Engineer: The target is L-dopachrome isomerase: MPFINSKISTSLTEAQETEIKTRLGQAIQTIPGKSESWLMVGFEPDYKLYFRGSNAEPIAMVEVSVYGSENPSAFSKLTGQICDIFKDVLGIAPDHVYVKYQAVSNWGWNGDNF

The starting design is a 75-residue minibinder: HHKKTLEEFEEEFRNLFQSIPELFQEFIAKLRNAYRKGKGPEEYLDLIADYIQQLQNIFQHLFELMEEFFDFLSN

Co-folded model of the target and the binder:
Amino acid sequence: MPFINSKISTSLTEAQETEIKTRLGQAIQTIPGKSESWLMVGFEPDYKLYFRGSNAEPIAMVEVSVYGSENPSAFSKLTGQICDIFKDVLGIAPDHVYVKYQAVSNWGWNGDNF
Amino acid sequence: HHKKTLEEFEEEFRNLFQSIPELFQEFIAKLRNAYRKGKGPEEYLDLIADYIQQLQNIFQHLFELMEEFFDFLSN
Repeated sequence: MPFINSKISTSLTEAQETEIKTRLGQAIQTIPGKSESWLMVGFEPDYKLYFRGSNAEPIAMVEVSVYGSENPSAFSKLTGQICDIFKDVLGIAPDHVYVKYQAVSNWGWNGDNF
Repeated sequence: HHKKTLEEFEEEFRNLFQSIPELFQEFIAKLRNAYRKGKGPEEYLDLIADYIQQLQNIFQHLFELMEEFFDFLSN
């Protein structure tokens, strides 16, 4: 069960949003045992972000949560894919993208926990 | 610049093998939820198909890591 939430300093067109959602669905398979079928994707566009005291360039803070164990090598590969997606679709430079990971042991769905 | 060490291969194999029982635990929890919610056969079949697909993803990762590790051992 993965969740990817993207806080983005720019607006998103419907086409950009859809393209990112689709590519994130493909990229989540980089984490063994995760798939788009259980992926939730969220977007917070027009988010007031400052990096190094500035908002002159586009910025993104991407938060990835997974149920289960940490997988640092898979997380590192996914970071590269996320940076490529944001560069290709939104023109956000990789050095203005943070990706944060959290592996959690308590996750609820459909009225119960896993 | 960044060739994997033996220790890095060990960690990656450990993470892959650890993902199998975790996936099974998730699958059992989903089946239990379907039972408690009174779901029909279609929902059970969908859960089984999804589990098989996720297992295939794990085995694909394992195959790729084994090939990379064999290349490492050959050099």

Where does it sit?

Analyst: Its two helices cover a site made mostly of loops, spanning the target's Met1, Gln29 to Trp38, Tyr67 to Ser73 and Trp109 to Phe114. All structures and outcomes here are computed, not measured, and real binding may differ. Changes refer to binder residues, and the partners they touch belong to the target.

Engineer: What does Q54Y do? Gln54, on helix 2, grazes Gly33, Ser35 and Trp38.

Analyst: It is predicted to destabilize the complex. No reliable pose emerges, perhaps because the ring is too bulky beside that loop.

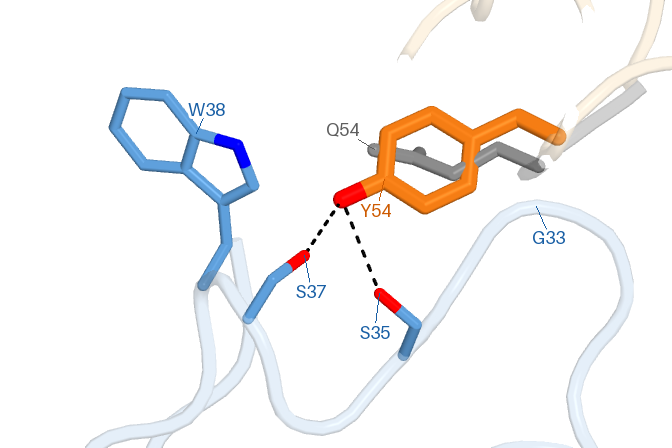
Q54Y near the target's Gly33, Ser35 and Trp38, with the old side chain gray, the new one orange and target residues blue. Dashes in these pictures mark polar contacts in a single prediction; the description keeps to bonds found in a majority of the models.

Engineer: What about E11A, S19A, E22D and A29G, on helix 1? Glu11 brushes Pro72, Ser19 brushes Pro32, Glu22 hydrogen-bonds to Ser69, and Ala29 rests on Phe114.

Analyst: Together they are predicted to stabilize the complex, giving a new running best. Ala19 packs on Pro32, while Asp22 meets Gly68 and bonds to Ser69, including its backbone. Ala11 has no steady contact and Gly29 hardly reaches Phe114. The binder's Gln25 gains Tyr67 and Phe114, and its Glu26 bonds to Met1's backbone. Smaller side chains may let the helix settle closer, though no single change can take credit.

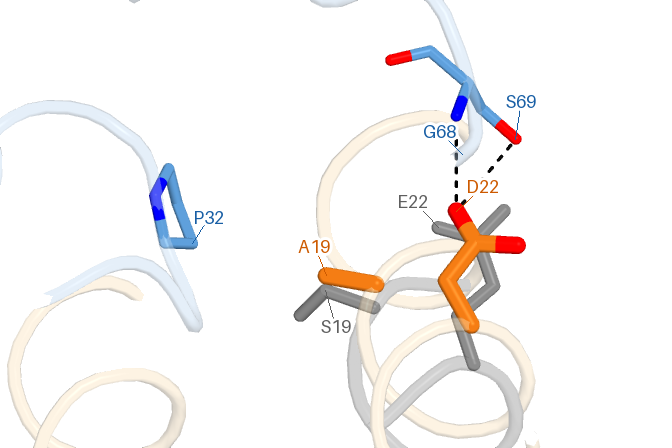
E22D and S19A with the target's Pro32, Gly68 and Ser69.

Engineer: And E12W with G29K? Glu12 bonds to Ser73, and Gly29 skims Phe114.

Analyst: The pair is predicted to destabilize the complex severely, leaving no dependable pose. Either larger side chain might push helix 1 away.

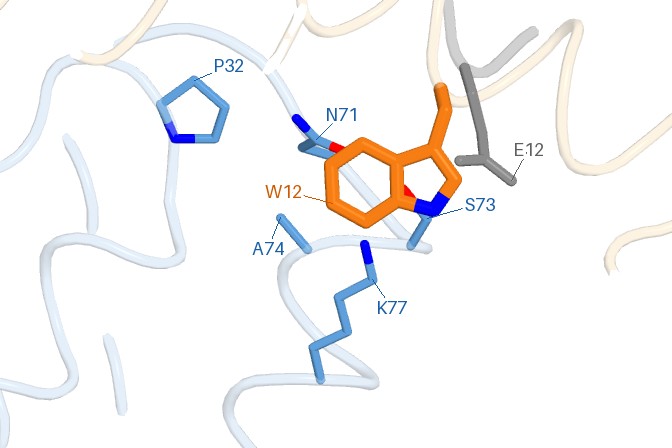
E12W laid onto the earlier pose, near the target's Asn71, Ser73 and Lys77.

Engineer: Take D22V, E26D, R36W and I58V. Asp22 holds Ser69, Glu26 contacts Met1 and Tyr67, and Ile58 covers Pro32 and Gly33. Glu26 and Arg36 also form salt bridges with Lys34 and Asp112, respectively.

Analyst: This variant is predicted to be far less stable, and its placement is uncertain. Valine and tryptophan cannot replace those charges, and the shorter Asp26 and Val58 may fall short of their partners.

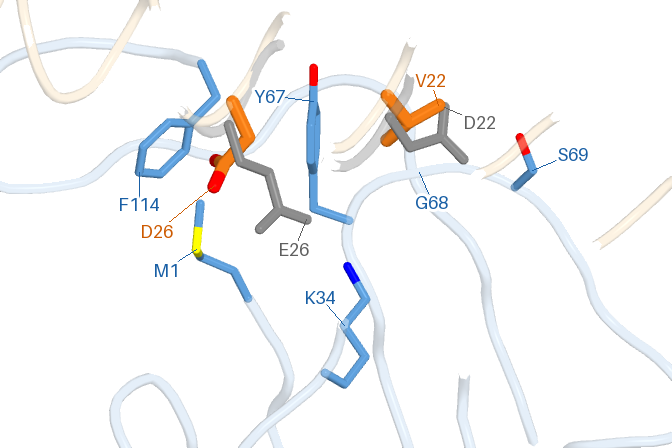
E26D and D22V laid onto the earlier pose, near the target's Met1, Lys34, Tyr67 and Ser69.

Engineer: How does Q54D fare? Gln54 now lies against Gly33 and bonds to Ser35.

Analyst: It is predicted to stabilize the complex and joins the running best. Asp54 keeps both contacts, while the binder's Asp50 loses its bond to Ser37. The contacts don't explain the gain, though a short, negative side chain may suit a loop carrying Lys34.

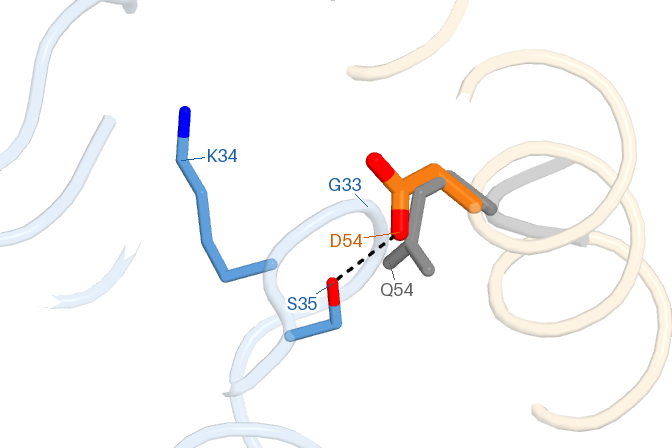
Q54D with the target's Gly33, Lys34 and Ser35.

Engineer: What of Q25V with D54P? Gln25 lies on Tyr67 and Phe114, and Asp54 has that Ser35 bond.

Analyst: They are predicted to destabilize the complex sharply. Val25 keeps only Tyr67, Pro54 touches Ser35 without bonding, and the binder's Asp50 loses its bond to Trp38. Proline may also distort helix 2.

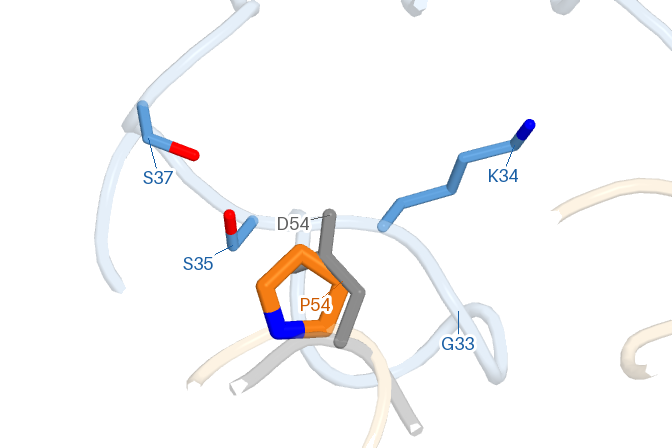
D54P beside the target's Gly33, Lys34, Ser35 and Ser37.

Engineer: And L16W with Q25I? Leu16 sits on Pro32, and Gln25 on those same two aromatic rings.

Analyst: A large loss of stability is predicted, with no trustworthy pose. Tryptophan may crowd Pro32, and branched isoleucine may fit the rings poorly.

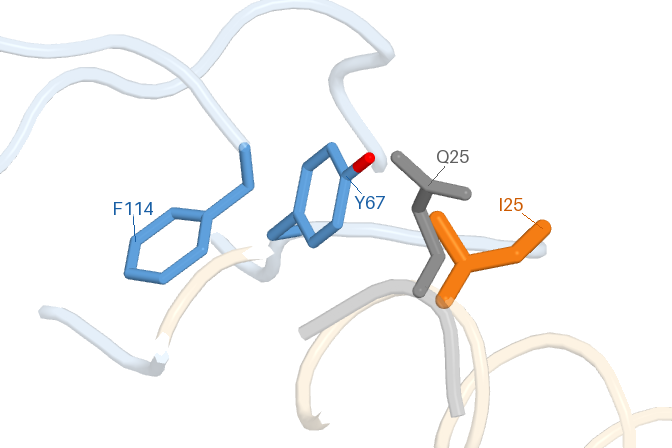
Q25I with the target's Tyr67 and Phe114.

Engineer: Consider E10F and E12L. Glu10 has no steady partner, and Glu12 leans on Ser73.

Analyst: These are predicted to stabilize the complex, so both are carried forward. Phe10 makes no lasting contact and Leu12 only grazes Ser73. The binder's Lys4 is no longer close to the target's Lys77, so reduced repulsion may contribute.

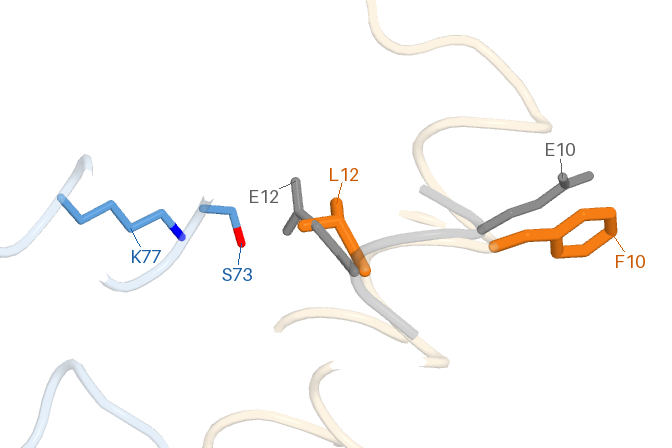
E12L and E10F with the target's Ser73 and Lys77.

Engineer: What happens with G29S and K30F? Gly29 is just within reach of Phe114, and Lys30 lies along Trp38 and Phe114.

Analyst: The predicted complex is strongly destabilized. Ser29 packs on Phe114, and Phe30 adds Met1 and Trp109. However, the binder's Glu26 loses its Met1 bond, and its Leu47 and Asp50 lose Trp38. The added bulk may displace useful neighbors.

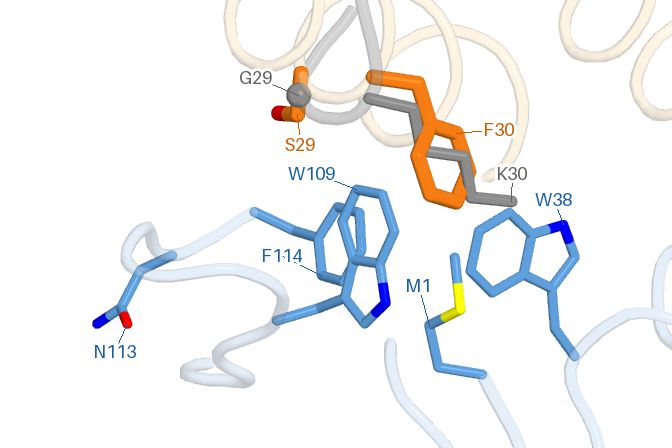
K30F and G29S among the target's Met1, Trp38, Trp109 and Phe114.

Engineer: How about R32N and K37A? Arg32 bonds to Asn113's backbone, and Lys37 rests on Asn110.

Analyst: They are predicted to destabilize the complex greatly. Asn32 has no steady partner and Ala37 scarcely meets Asn110. The binder's Asn33 trades its bonds to Asn110 and Asp112 for one to Trp109's backbone. The long side chains probably help hold this loop.

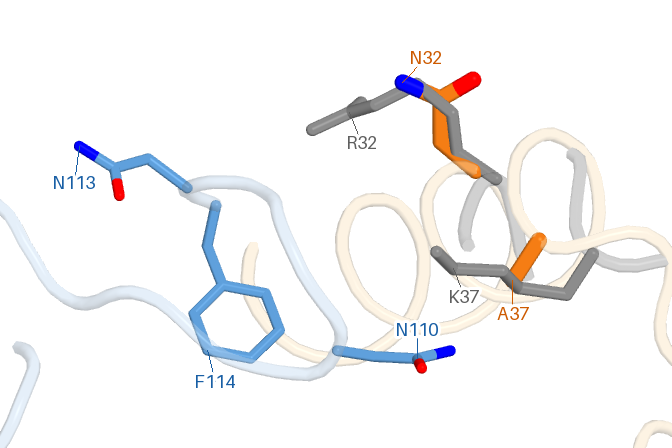
R32N and K37A with the target's Asn110, Asn113 and Phe114.

Engineer: And D22A with D50L? Asp22 bonds to Ser69, and Asp50 to Trp38.

Analyst: Predicted stability drops steeply. Ala22 loses its contacts, and Leu50 merely packs on Trp38. The binder's Ala19 also leaves Pro32, and Glu26 loses its Met1 bond. Nonpolar side chains cannot replace the hydrogen bonds, which likely matters.

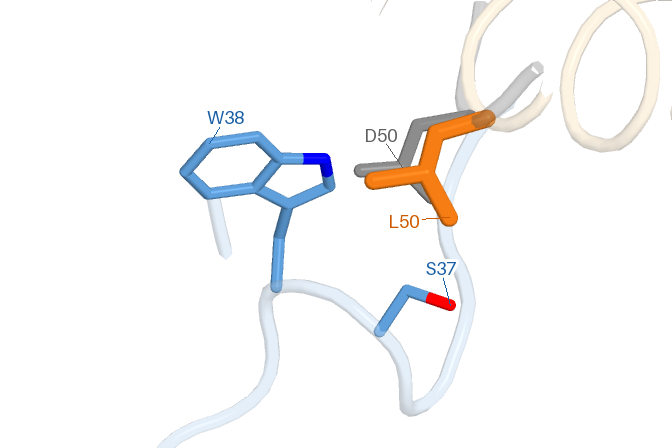
D50L with the target's Ser37 and Trp38.

Engineer: What about D22Q alone, replacing the aspartate that meets Gly68 and Ser69?

Analyst: Even this is predicted to destabilize the complex severely. Gln22 keeps Gly68 but loses the Ser69 bonds, and the binder's Ala19, Glu26 and Arg32 each lose a contact. Aspartate's short reach and charge seem to seat the whole helix.

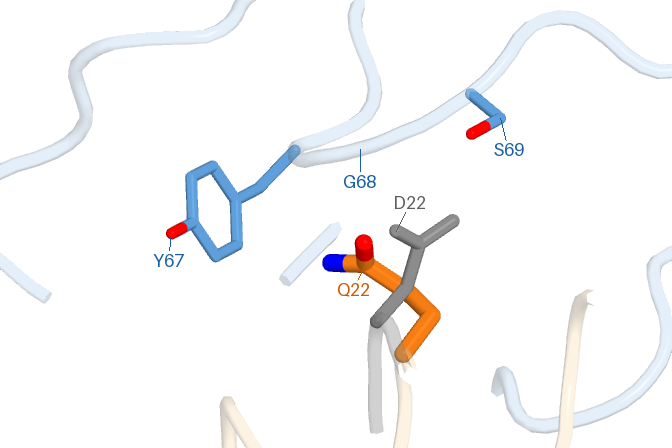
D22Q beside the target's Tyr67, Gly68 and Ser69.

Engineer: And L16F, where leucine covers Pro32?

Analyst: It is predicted to be heavily destabilizing. Phe16 still covers Pro32 and the binder's Asn15 gains a bond to Asn71, but Ala19 loses Pro32. As with tryptophan, the ring may be too large.

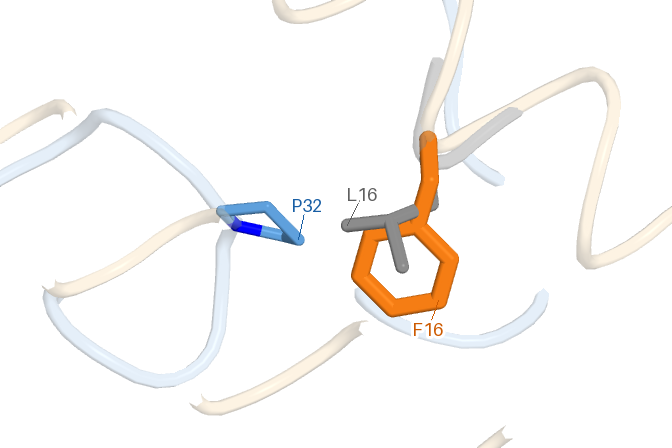
L16F against the target's Pro32.

Engineer: What does Q25R do? Gln25 currently packs only on Tyr67.

Analyst: Predicted stability is essentially unchanged, and the running best stands. Arg25 also lies on Tyr67, probably because its long stem serves the same role.

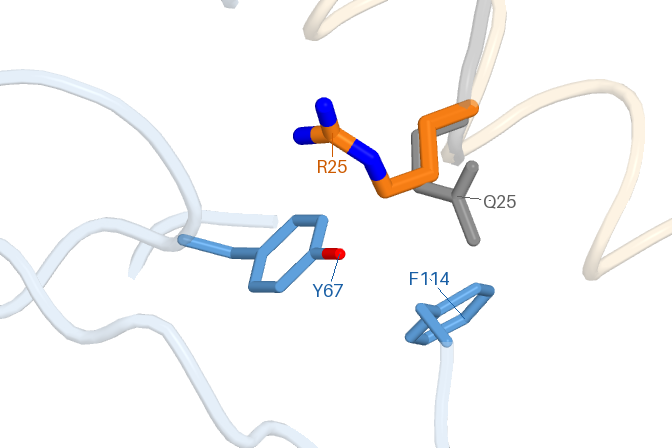
Q25R with the target's Tyr67 and Phe114.

Engineer: Take D22G with N33Q. Asp22 grips Ser69, while Asn33 touches Trp109 and bonds to Asn110 and Asp112.

Analyst: They are predicted to destabilize the complex profoundly. Gly22 has no steady contact. Gln33 still touches all three partners but bonds only to Trp109's backbone. Both polar anchors appear disrupted, so their effects cannot be separated.

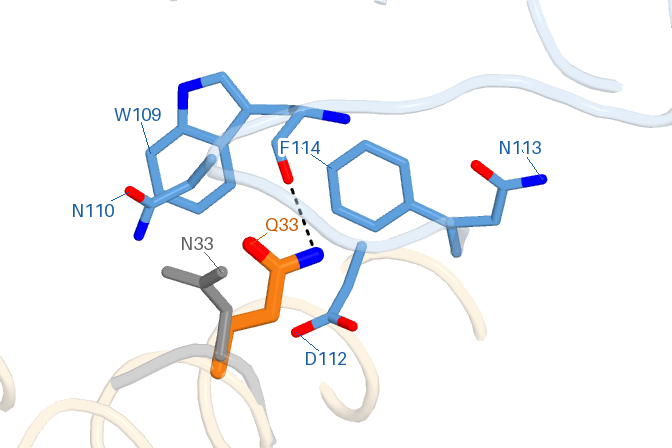
N33Q with the target's Trp109, Asn110 and Asp112.

Engineer: And L12M with Q18N? Leu12 brushes Ser73, and Gln18 rests on Ser69.

Analyst: The complex is predicted to be about as stable as before, and neither change is kept. Met12 packs on Ser73 while Asn18 draws back from Ser69. These contacts may matter little, or the effects may cancel.

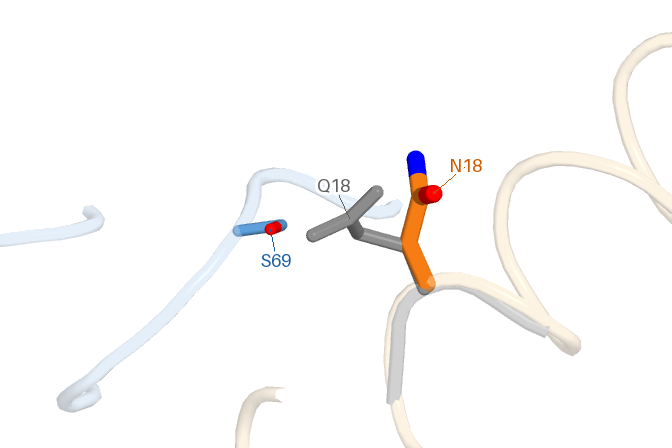
Q18N near the target's Ser69.

Engineer: What about H61Q, on helix 2? His61 bonds to Gln29's backbone and packs on Thr30 and Pro32.

Analyst: A major destabilization is predicted. Gln61 keeps the bond and Pro32 but loses Thr30, and the binder's Asn57 loses its bonds to the backbone of Gln29 and Gly33. The histidine ring may position this stretch of helix.

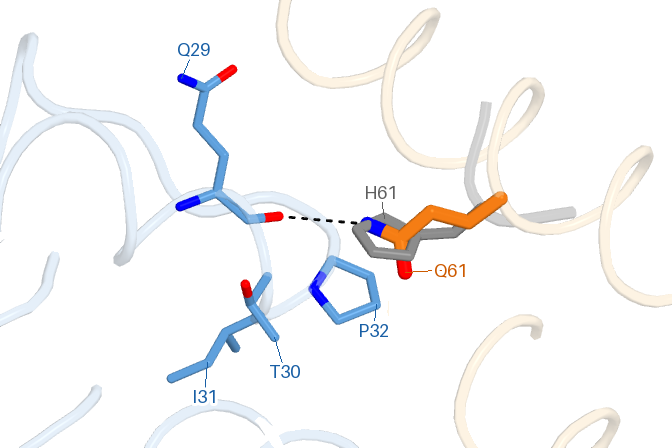
H61Q with the target's Gln29, Thr30 and Pro32.

Engineer: How do Q25K and K30P fare? Gln25 meets Tyr67, and Lys30 meets Trp38 and Phe114.

Analyst: They are predicted to destabilize the complex badly. Lys25 keeps Tyr67 and Pro30 adds Met1 and Trp109, but the binder's Asp50 loses its Trp38 bond. Since arginine is tolerated at 25, a proline in mid-helix is the likelier cause.

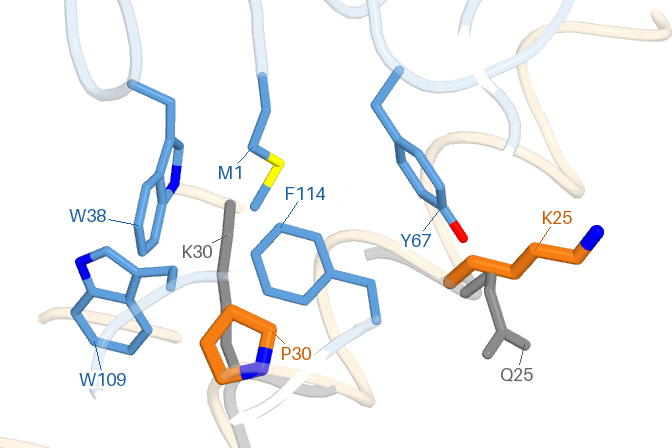
K30P and Q25K with the target's Met1, Trp38, Tyr67, Trp109 and Phe114.

Engineer: And N33P with L47M? Asn33 bonds to Asn110 and Asp112, and Leu47, on helix 2, packs on Trp38.

Analyst: The predicted complex is far less stable. Pro33 touches that loop without bonding, and Met47 loses Trp38. Those losses, or a kink from proline, could be responsible.

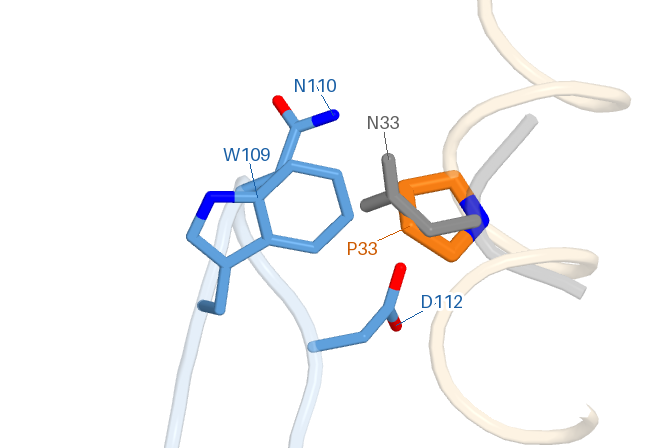
N33P with the target's Trp109, Asn110 and Asp112.

Engineer: Which design is best overall?

Analyst: The one carrying E10F, E11A, E12L, S19A, E22D, A29G and Q54D. It has a confidently modelled interface and is predicted to form a far more stable complex than the start.

Its sequence is: HHKKTLEEFFALFRNLFQAIPDLFQEFIGKLRNAYRKGKGPEEYLDLIADYIQDLQNIFQHLFELMEEFFDFLSN

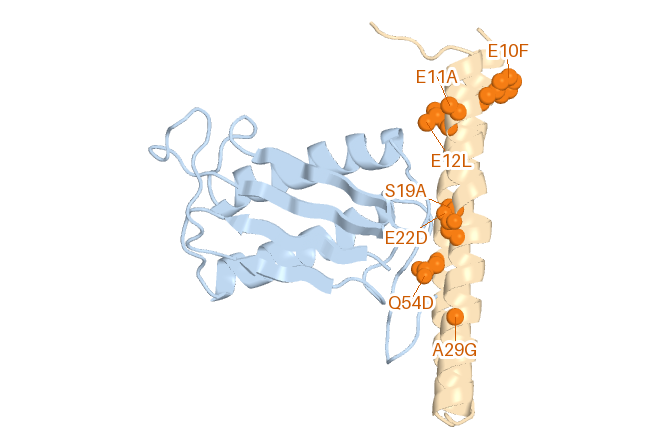
The final complex, with the target pale blue, the binder pale orange and side chains that differ from the start as orange spheres.

Engineer: So what does this target want from a binder?

Analyst: The predictions favor short polar side chains against its loops: the binder's Asp22 at Ser69, Asp54 at Ser35 and, less certainly, Asn33 at Asn110 and Asp112. Around the target's Pro32, they favor Leu16, a small Ala19 and His61, accompanied by Asn57 and Ile58.

The best design also pairs Glu26 with Lys34 and Arg36 with Asp112, reaches Asn113 and Asn110 with Arg32 and Lys37, and meets Trp38 with Lys30, Leu47 and Asp50. Evidence for those positions comes only from combined changes. Position 25 accepts glutamine or arginine.

The predictions argue against aromatic rings at binder positions 16 and 54, and against replacing Asp22 or His61. Grouped changes also warn against helix prolines and bulk at 29 and 30, where extra packing can come at the cost of neighboring hydrogen bonds.